# Designing a nanobody against a Pseudomonas DUF3077 protein

Our target is a DUF3077 domain-containing protein from Pseudomonas: MSNQPPKDPNPDNVSIGSATFGEGATGSSTHRLFRVVPGHQYDYLLEQANVLMSCVYKLTREASLEPDDTLIVAAHYLSGMAKALIEDIAMAQMIAPLETQ

Our starting nanobody, numbered sequentially along the chain, is: QVQLQESGGGLVQAGGSLRLSCAASAALLSLNPMGWYRQAPGKERAAAAAATHGGETYAADSVKGRFTISRDNAKNTVYLQMNSLKPEDTAVYYCAAVDPLNISNMYWGQGTQVTVSS

The two are predicted to dock like this:
Amino acid sequence: MSNQPPKDPNPDNVSIGSATFGEGATGSSTHRLFRVVPGHQYDYLLEQANVLMSCVYKLTREASLEPDDTLIVAAHYLSGMAKALIEDIAMAQMIAPLETQ
Amino acid sequence: QVQLQESGGGLVQAGGSLRLSCAASAALLSLNPMGWYRQAPGKERAAAAAATHGGETYAADSVKGRFTISRDNAKNTVYLQMNSLKPEDTAVYYCAAVDPLNISNMYWGQGTQVTVSS
């Protein structure tokens, strides 16, 4: 028992709730508005990140053709969501035991 | 070439403190989680602490409350403050960053030795 390998903190490959997005009033990265909710499967998170980035792709193309600050603000929030989903997965993989990676 | 440069290791008596630093040579590396692994003699390399780009942190149970990770994104640098050090903390400490182009891959520093004498 005492020689067991370290416990895998994320054996089900789910979000761990480590990543946040949405700048707070002070602009501090440690006081953000939104957090990834733990417990969602990686493949679902990747599907959602792809949807979000598809929206960003369309919004930024439209903003480049006809400048519109509202589209840029929307793209910023949506890209923040996608970034948080991917970074939550990356953090979960970074903290997992190396043999399970 | 992308590189992670560690510093701050050394010899310290039990109960003492050390601060490790790791600078990334490219801002791209600092966009994803960065952290510290350690490998004690005869043991597997394992995560000790990590931080997201946004500053959210993780610490392994064995170091929780004693080690604090922080990062300065303007300098592309991550720090590990190690307090209340124990002989069991003796290890080579490796800086690591998730590869932004392949999140299943990590870049590794060269390692810095931390030795805690009793």

Every structure and binding effect here comes from computation, not measurement.

## 1. Y58S/I103F

We begin by shrinking the binder's Y58, in CDR2, to serine and making I103, in CDR3, aromatic. The parent, our best design so far, has no reliable placement on the target, so we cannot say what either touches. With Y58S/I103F, the complex is predicted to be less stable. The mutant's placement is uncertain too, and we keep the parent.

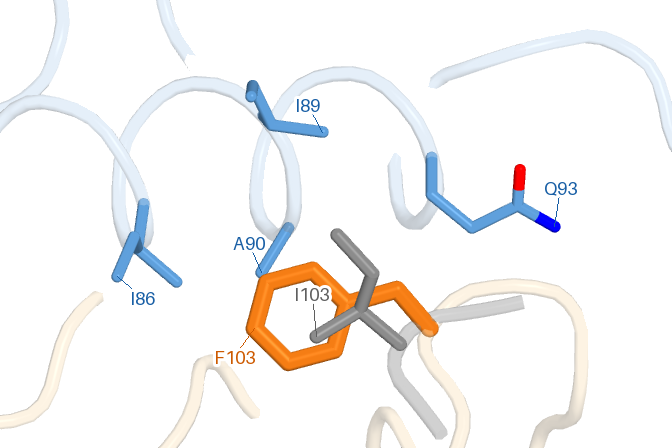
I103F, with the old side chain gray, the new one orange, and target I86, I89, A90 and Q93 blue. Each close-up shows one of several predicted models, with close polar atoms joined by dashes; the description keeps to bonds found in a majority of the models.

## 2. L31P/P33T/G35P

In CDR1, whose contacts are unknown, we remove one proline and add two. Carrying L31P/P33T/G35P, the binder is impaired in predicted binding. Prolines restrict the backbone and might distort this loop, but we have no dependable structure to check.

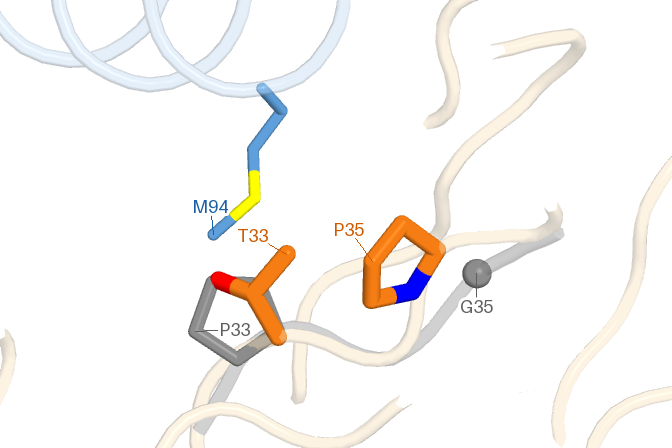
P33T and G35P near target M94, with the old binder laid onto the new pose.

## 3. G35N/A51P/Y58L

Here CDR1 gains an amide, while CDR2 gains a proline and loses a ring, all without known partners. Where G35N/A51P/Y58L is made, computed affinity slips. The pose stays unresolved, so contacts offer no explanation.

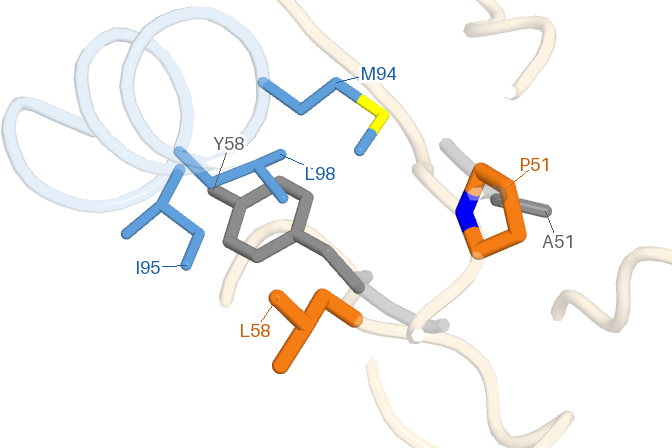
Y58L and A51P near target M94, I95 and L98, with the old binder laid onto the new pose.

## 4. A51S/G54L/I103V

Now we add a hydroxyl and a leucine to CDR2 and trim I103, whose neighbors are equally uncertain. Once A51S/G54L/I103V is introduced, the modelled interaction weakens. No clear binding mode emerges, though losing glycine's flexibility could matter.

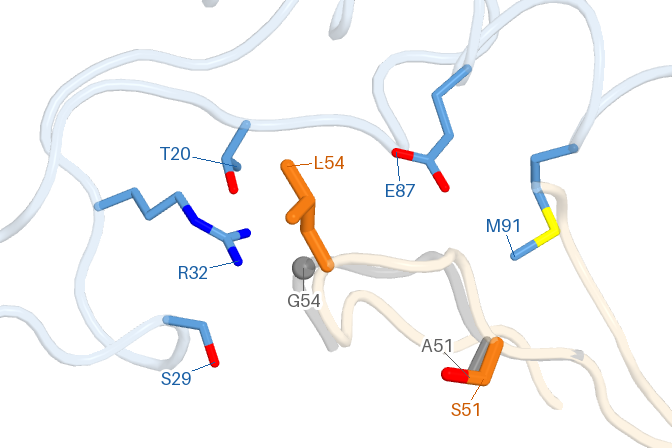
G54L and A51S with target T20, S29, R32, E87 and M91.

## 5. G35F/T52H

What about rings in place of the binder's small G35 and T52, which have no assigned contacts? The G35F/T52H mutant is predicted to perform worse than the parent. Crowding is conceivable, but the pose is too doubtful to tell.

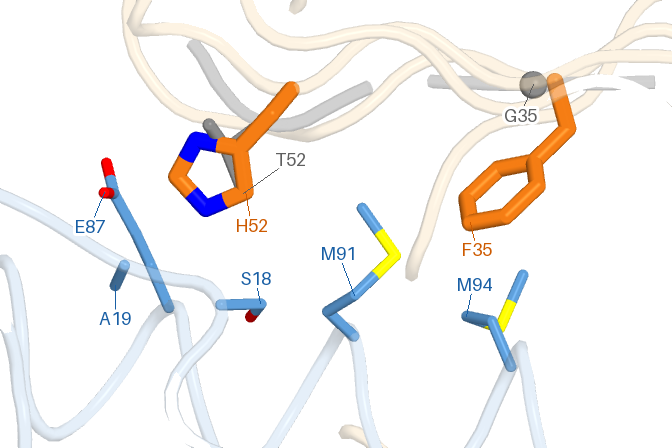
T52H and G35F with target S18, A19, E87, M91 and M94.

## 6. T52K/H53Y/Y58M

This mutant gives the still unplaced CDR2 a positive charge, adding one tyrosine and removing another. Assuming the binder acquires T52K/H53Y/Y58M, we expect a less stable complex. Without trustworthy contacts, we cannot single out a cause.

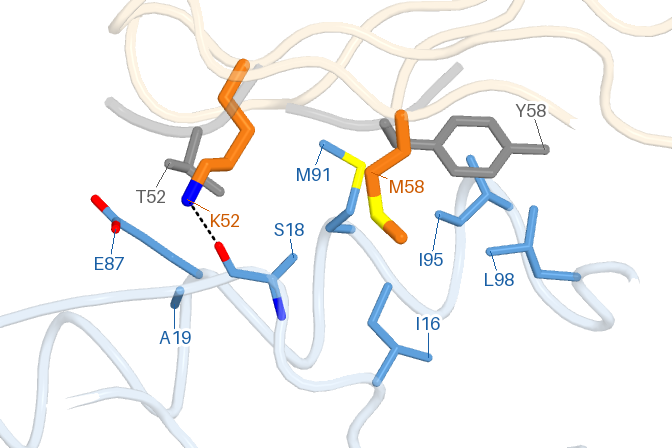
T52K and Y58M with target residues including S18, E87, M91 and I95.

## 7. G35E/T52E

Next, negative charges replace the binder's G35 and T52, their partners still unknown. Carrying G35E/T52E, the binder is computed to bind less well than the parent. Burying a carboxylate can be costly, but we cannot tell whether that happens here.

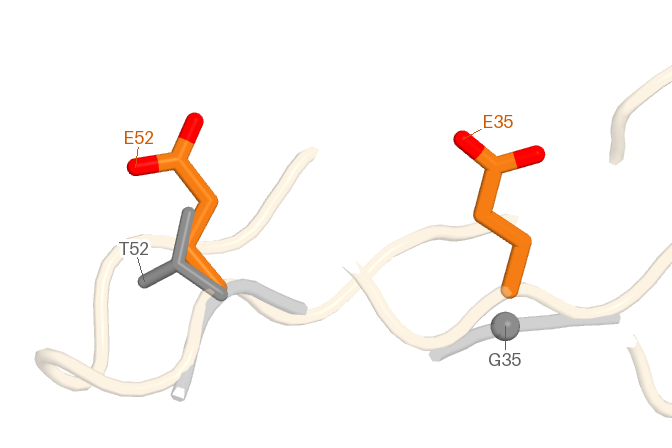
T52E and G35E, with the old binder laid onto the new pose and no target residue close enough to draw.

## 8. L31R/N32R

Long, positive arginines replace CDR1's L31 and N32, neither with an established contact. With L31R/N32R, predicted affinity drops. The mutant has no convincing placement, which leaves the reason open.

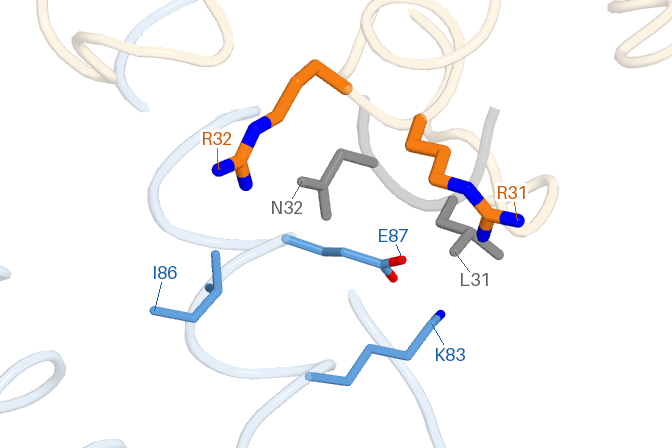
Binder substitutions L31R and N32R with target K83, I86 and E87.

## 9. A50I/T52H

In CDR2, we enlarge A50 and give T52 an imidazole ring, again without knowing what they touch. Once A50I/T52H is introduced, the predicted interaction weakens, and the pose remains unsettled. Both mutants containing T52H fare worse, but neither tests it alone.

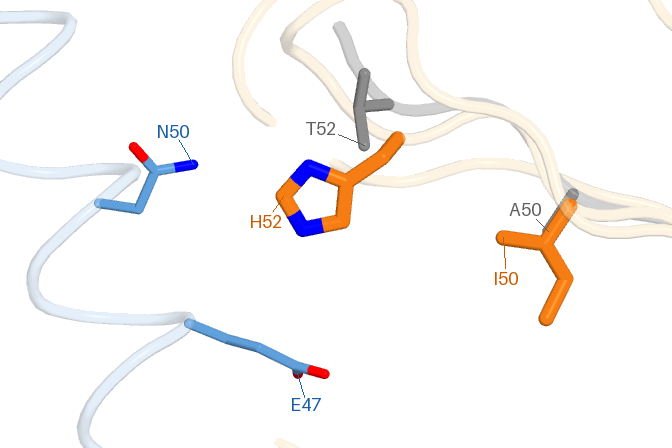
A50I and T52H near target E47 and N50, with the old binder laid onto the new pose.

## 10. A96L/V98I

In CDR3, we lengthen A96 and V98, hydrophobic residues without known partners. The A96L/V98I mutant is predicted to perform better than the parent, and takes its place.

Now we have contacts to read. Binder L96 rests against target M94, while I98 grazes target A90, Q93 and M94. The added bulk plausibly reaches a largely nonpolar helical surface, though we cannot divide the credit between the substitutions.

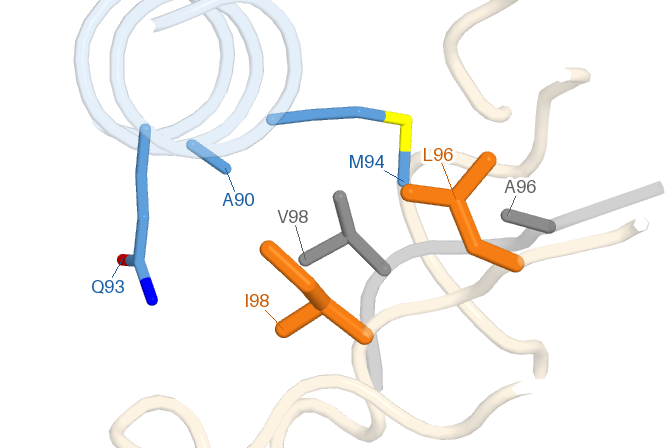
V98I and A96L with target A90, Q93 and M94.

## 11. P33V/E56D

The binder's P33, in CDR1, lies against target A90, M91 and M94. Its E56, in CDR2, hydrogen-bonds to target T20 and forms a salt bridge with target R32. Assuming the binder acquires P33V/E56D, the complex is predicted to be far more stable. We carry both forward.

V33 keeps proline's partners. D56 retains glutamate's bonds, adds a hydrogen bond to T20's backbone and nestles against target S18, A19 and T20, despite the like charge of target E87 nearby. Binder T52 gains a hydrogen bond to E87 as binder N32 loses one, and binder I98 and I103 settle against target M94 and Q93, respectively. The shorter acid may fit more snugly, and valine may relax CDR1; either could drive the gain.

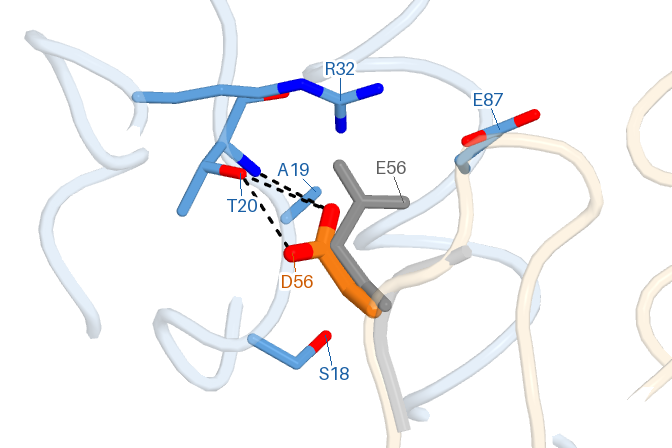
E56D with target S18, A19, T20, R32 and E87.

## 12. G54S/S104D

The binder's G54 hydrogen-bonds through its backbone to target R32 and E87, while S104, in CDR3, has no lasting contact. Carrying G54S/S104D, the binder is essentially unchanged in predicted binding, so the parent stays.

S54 keeps the backbone bonds and adds hydrogen bonds to target K83 and E87; D104 finds no steady partner. Binder L31 now leans on target K83 and I86, but binder H53 loses its bond to K83. Perhaps gains and losses cancel.

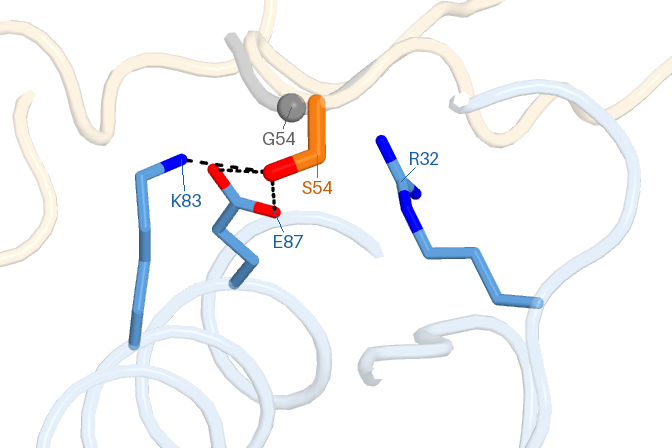
G54S with target R32, K83 and E87.

## 13. V33F/T57Y/L101Q

Binder V33 sits on target A90, M91 and M94, T57 in CDR2 brushes M91, and L101 in CDR3 meets target I86. Where V33F/T57Y/L101Q is made, computed affinity falls sharply, and we keep the parent.

The pose shifts. F33 lies on target M91, M94 and I95, Y57 makes a backbone-to-backbone hydrogen bond with target S18, and Q101 has no stable contact. Binder T52 lets go of target E87, and binder Y37 stops packing against target L98. The ring at 33 may displace the binder, while glutamine may forfeit useful hydrophobic contact.

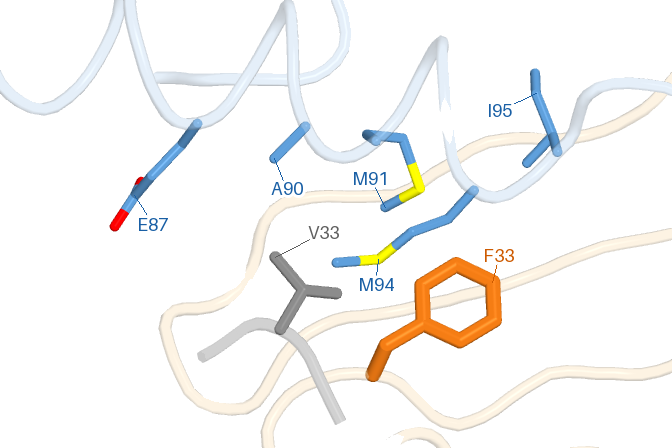
V33F with target E87, A90, M91, M94 and I95.

## 14. V33D/G35W/D56Q

We change binder V33 on its nonpolar patch, G35 at the edge of target M94, and D56, which engages target S18 through T20 and R32. Once V33D/G35W/D56Q is introduced, the modelled interaction weakens greatly, so the parent stands.

No reliable pose survives. A charge against methionines, a bulky tryptophan and the removal of a salt-bridging acid are all plausible causes.

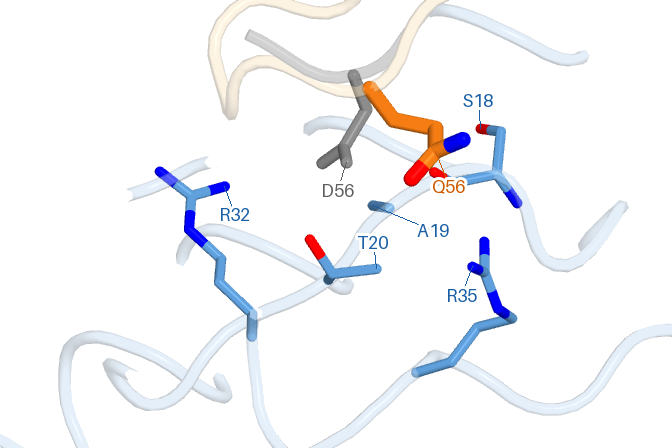
D56Q with target S18, A19, T20, R32 and R35, the mutant laid onto the parent's pose.

## 15. G54S/I103L/M106R

Recall that binder G54 bonds through its backbone to target R32 and E87. In CDR3, I103 contacts target Y42, I89, A90 and Q93, and M106 also rests on Q93. The G54S/I103L/M106R mutant is predicted to outperform the parent, and we adopt all three substitutions.

S54 again adds hydrogen bonds to target K83 and E87. L103 packs only against target I89, R106 hydrogen-bonds to target Q93's backbone, and binder I98 closes onto target A90. Since G54S brings no net gain alongside S104D, the CDR3 substitutions may matter here, although S104D could be masking a benefit from serine.

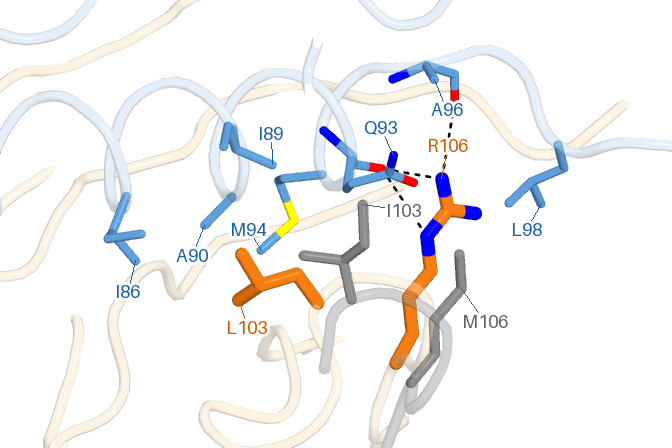
I103L and M106R with target residues including I89, A90 and Q93.

## 16. N32Y/H53G/L103I

Binder N32 skims target I86, E87 and A90, H53 hydrogen-bonds to target K83, and L103 touches target I89. Assuming the binder acquires N32Y/H53G/L103I, we expect a less stable complex, and the parent remains.

Y32 has no consistent partner, and G53 only grazes target K83 and E87. I103 regains target Y42, A90 and Q93, and binder P100 also reaches A90. Losing histidine's hydrogen bond may outweigh this broader packing.

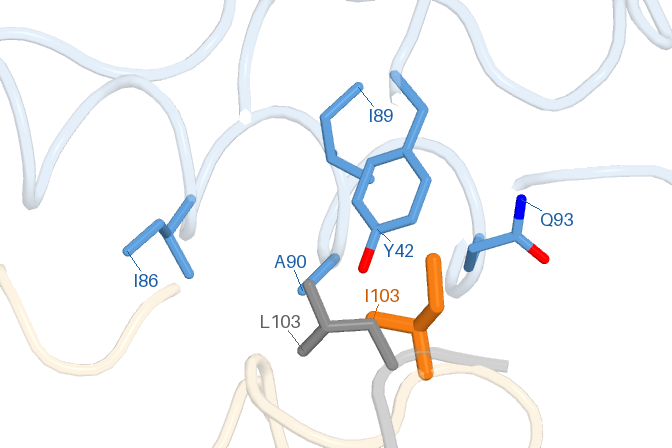
L103I with target Y42, I86, I89, A90 and Q93.

## What this target wants

Our best design carries P33V/G54S/E56D/A96L/V98I/I103L/M106R and is predicted to bind far better than the start, with moderate confidence in its interface. Its sequence is: QVQLQESGGGLVQAGGSLRLSCAASAALLSLNVMGWYRQAPGKERAAAAAATHSGDTYAADSVKGRFTISRDNAKNTVYLQMNSLKPEDTAVYYCLAIDPLNLSNRYWGQGTQVTVSS

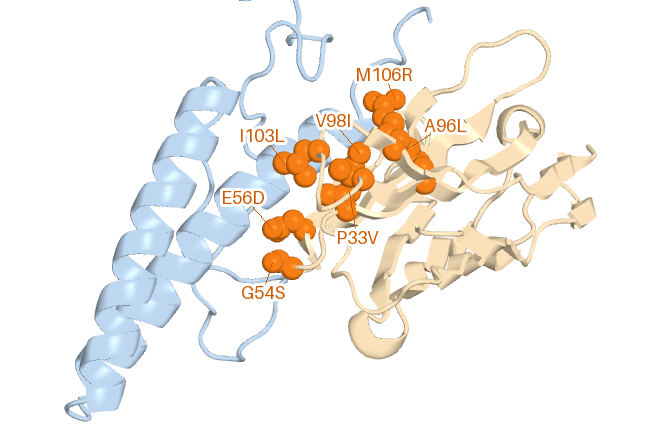
The final complex, with the target pale blue, the binder pale orange and side chains differing from the start as orange spheres.

The predictions favor medium-sized aliphatic side chains against the target's helical surface: binder V33, L96 and I98 around target M94, and L103 on target I89. Binder A47, A50 and Y58 extend this cover across target M91 and I95, while framework Y37, R45 and W108 meet target L98.

Beside that patch, they favor a polar CDR2: hydroxyls at 52 and 54 for target E87, H53 for target K83, and a short acid at 56 for target T20 and R32. Binder Y37 and R106 add hydrogen bonds to the target's backbone.

Because substitutions always come in groups here, the warnings are tentative. The predictions argue against a ring or an acid at binder position 33, replacing G35, making L101 polar, and giving up the bonds of H53 or the charge of D56.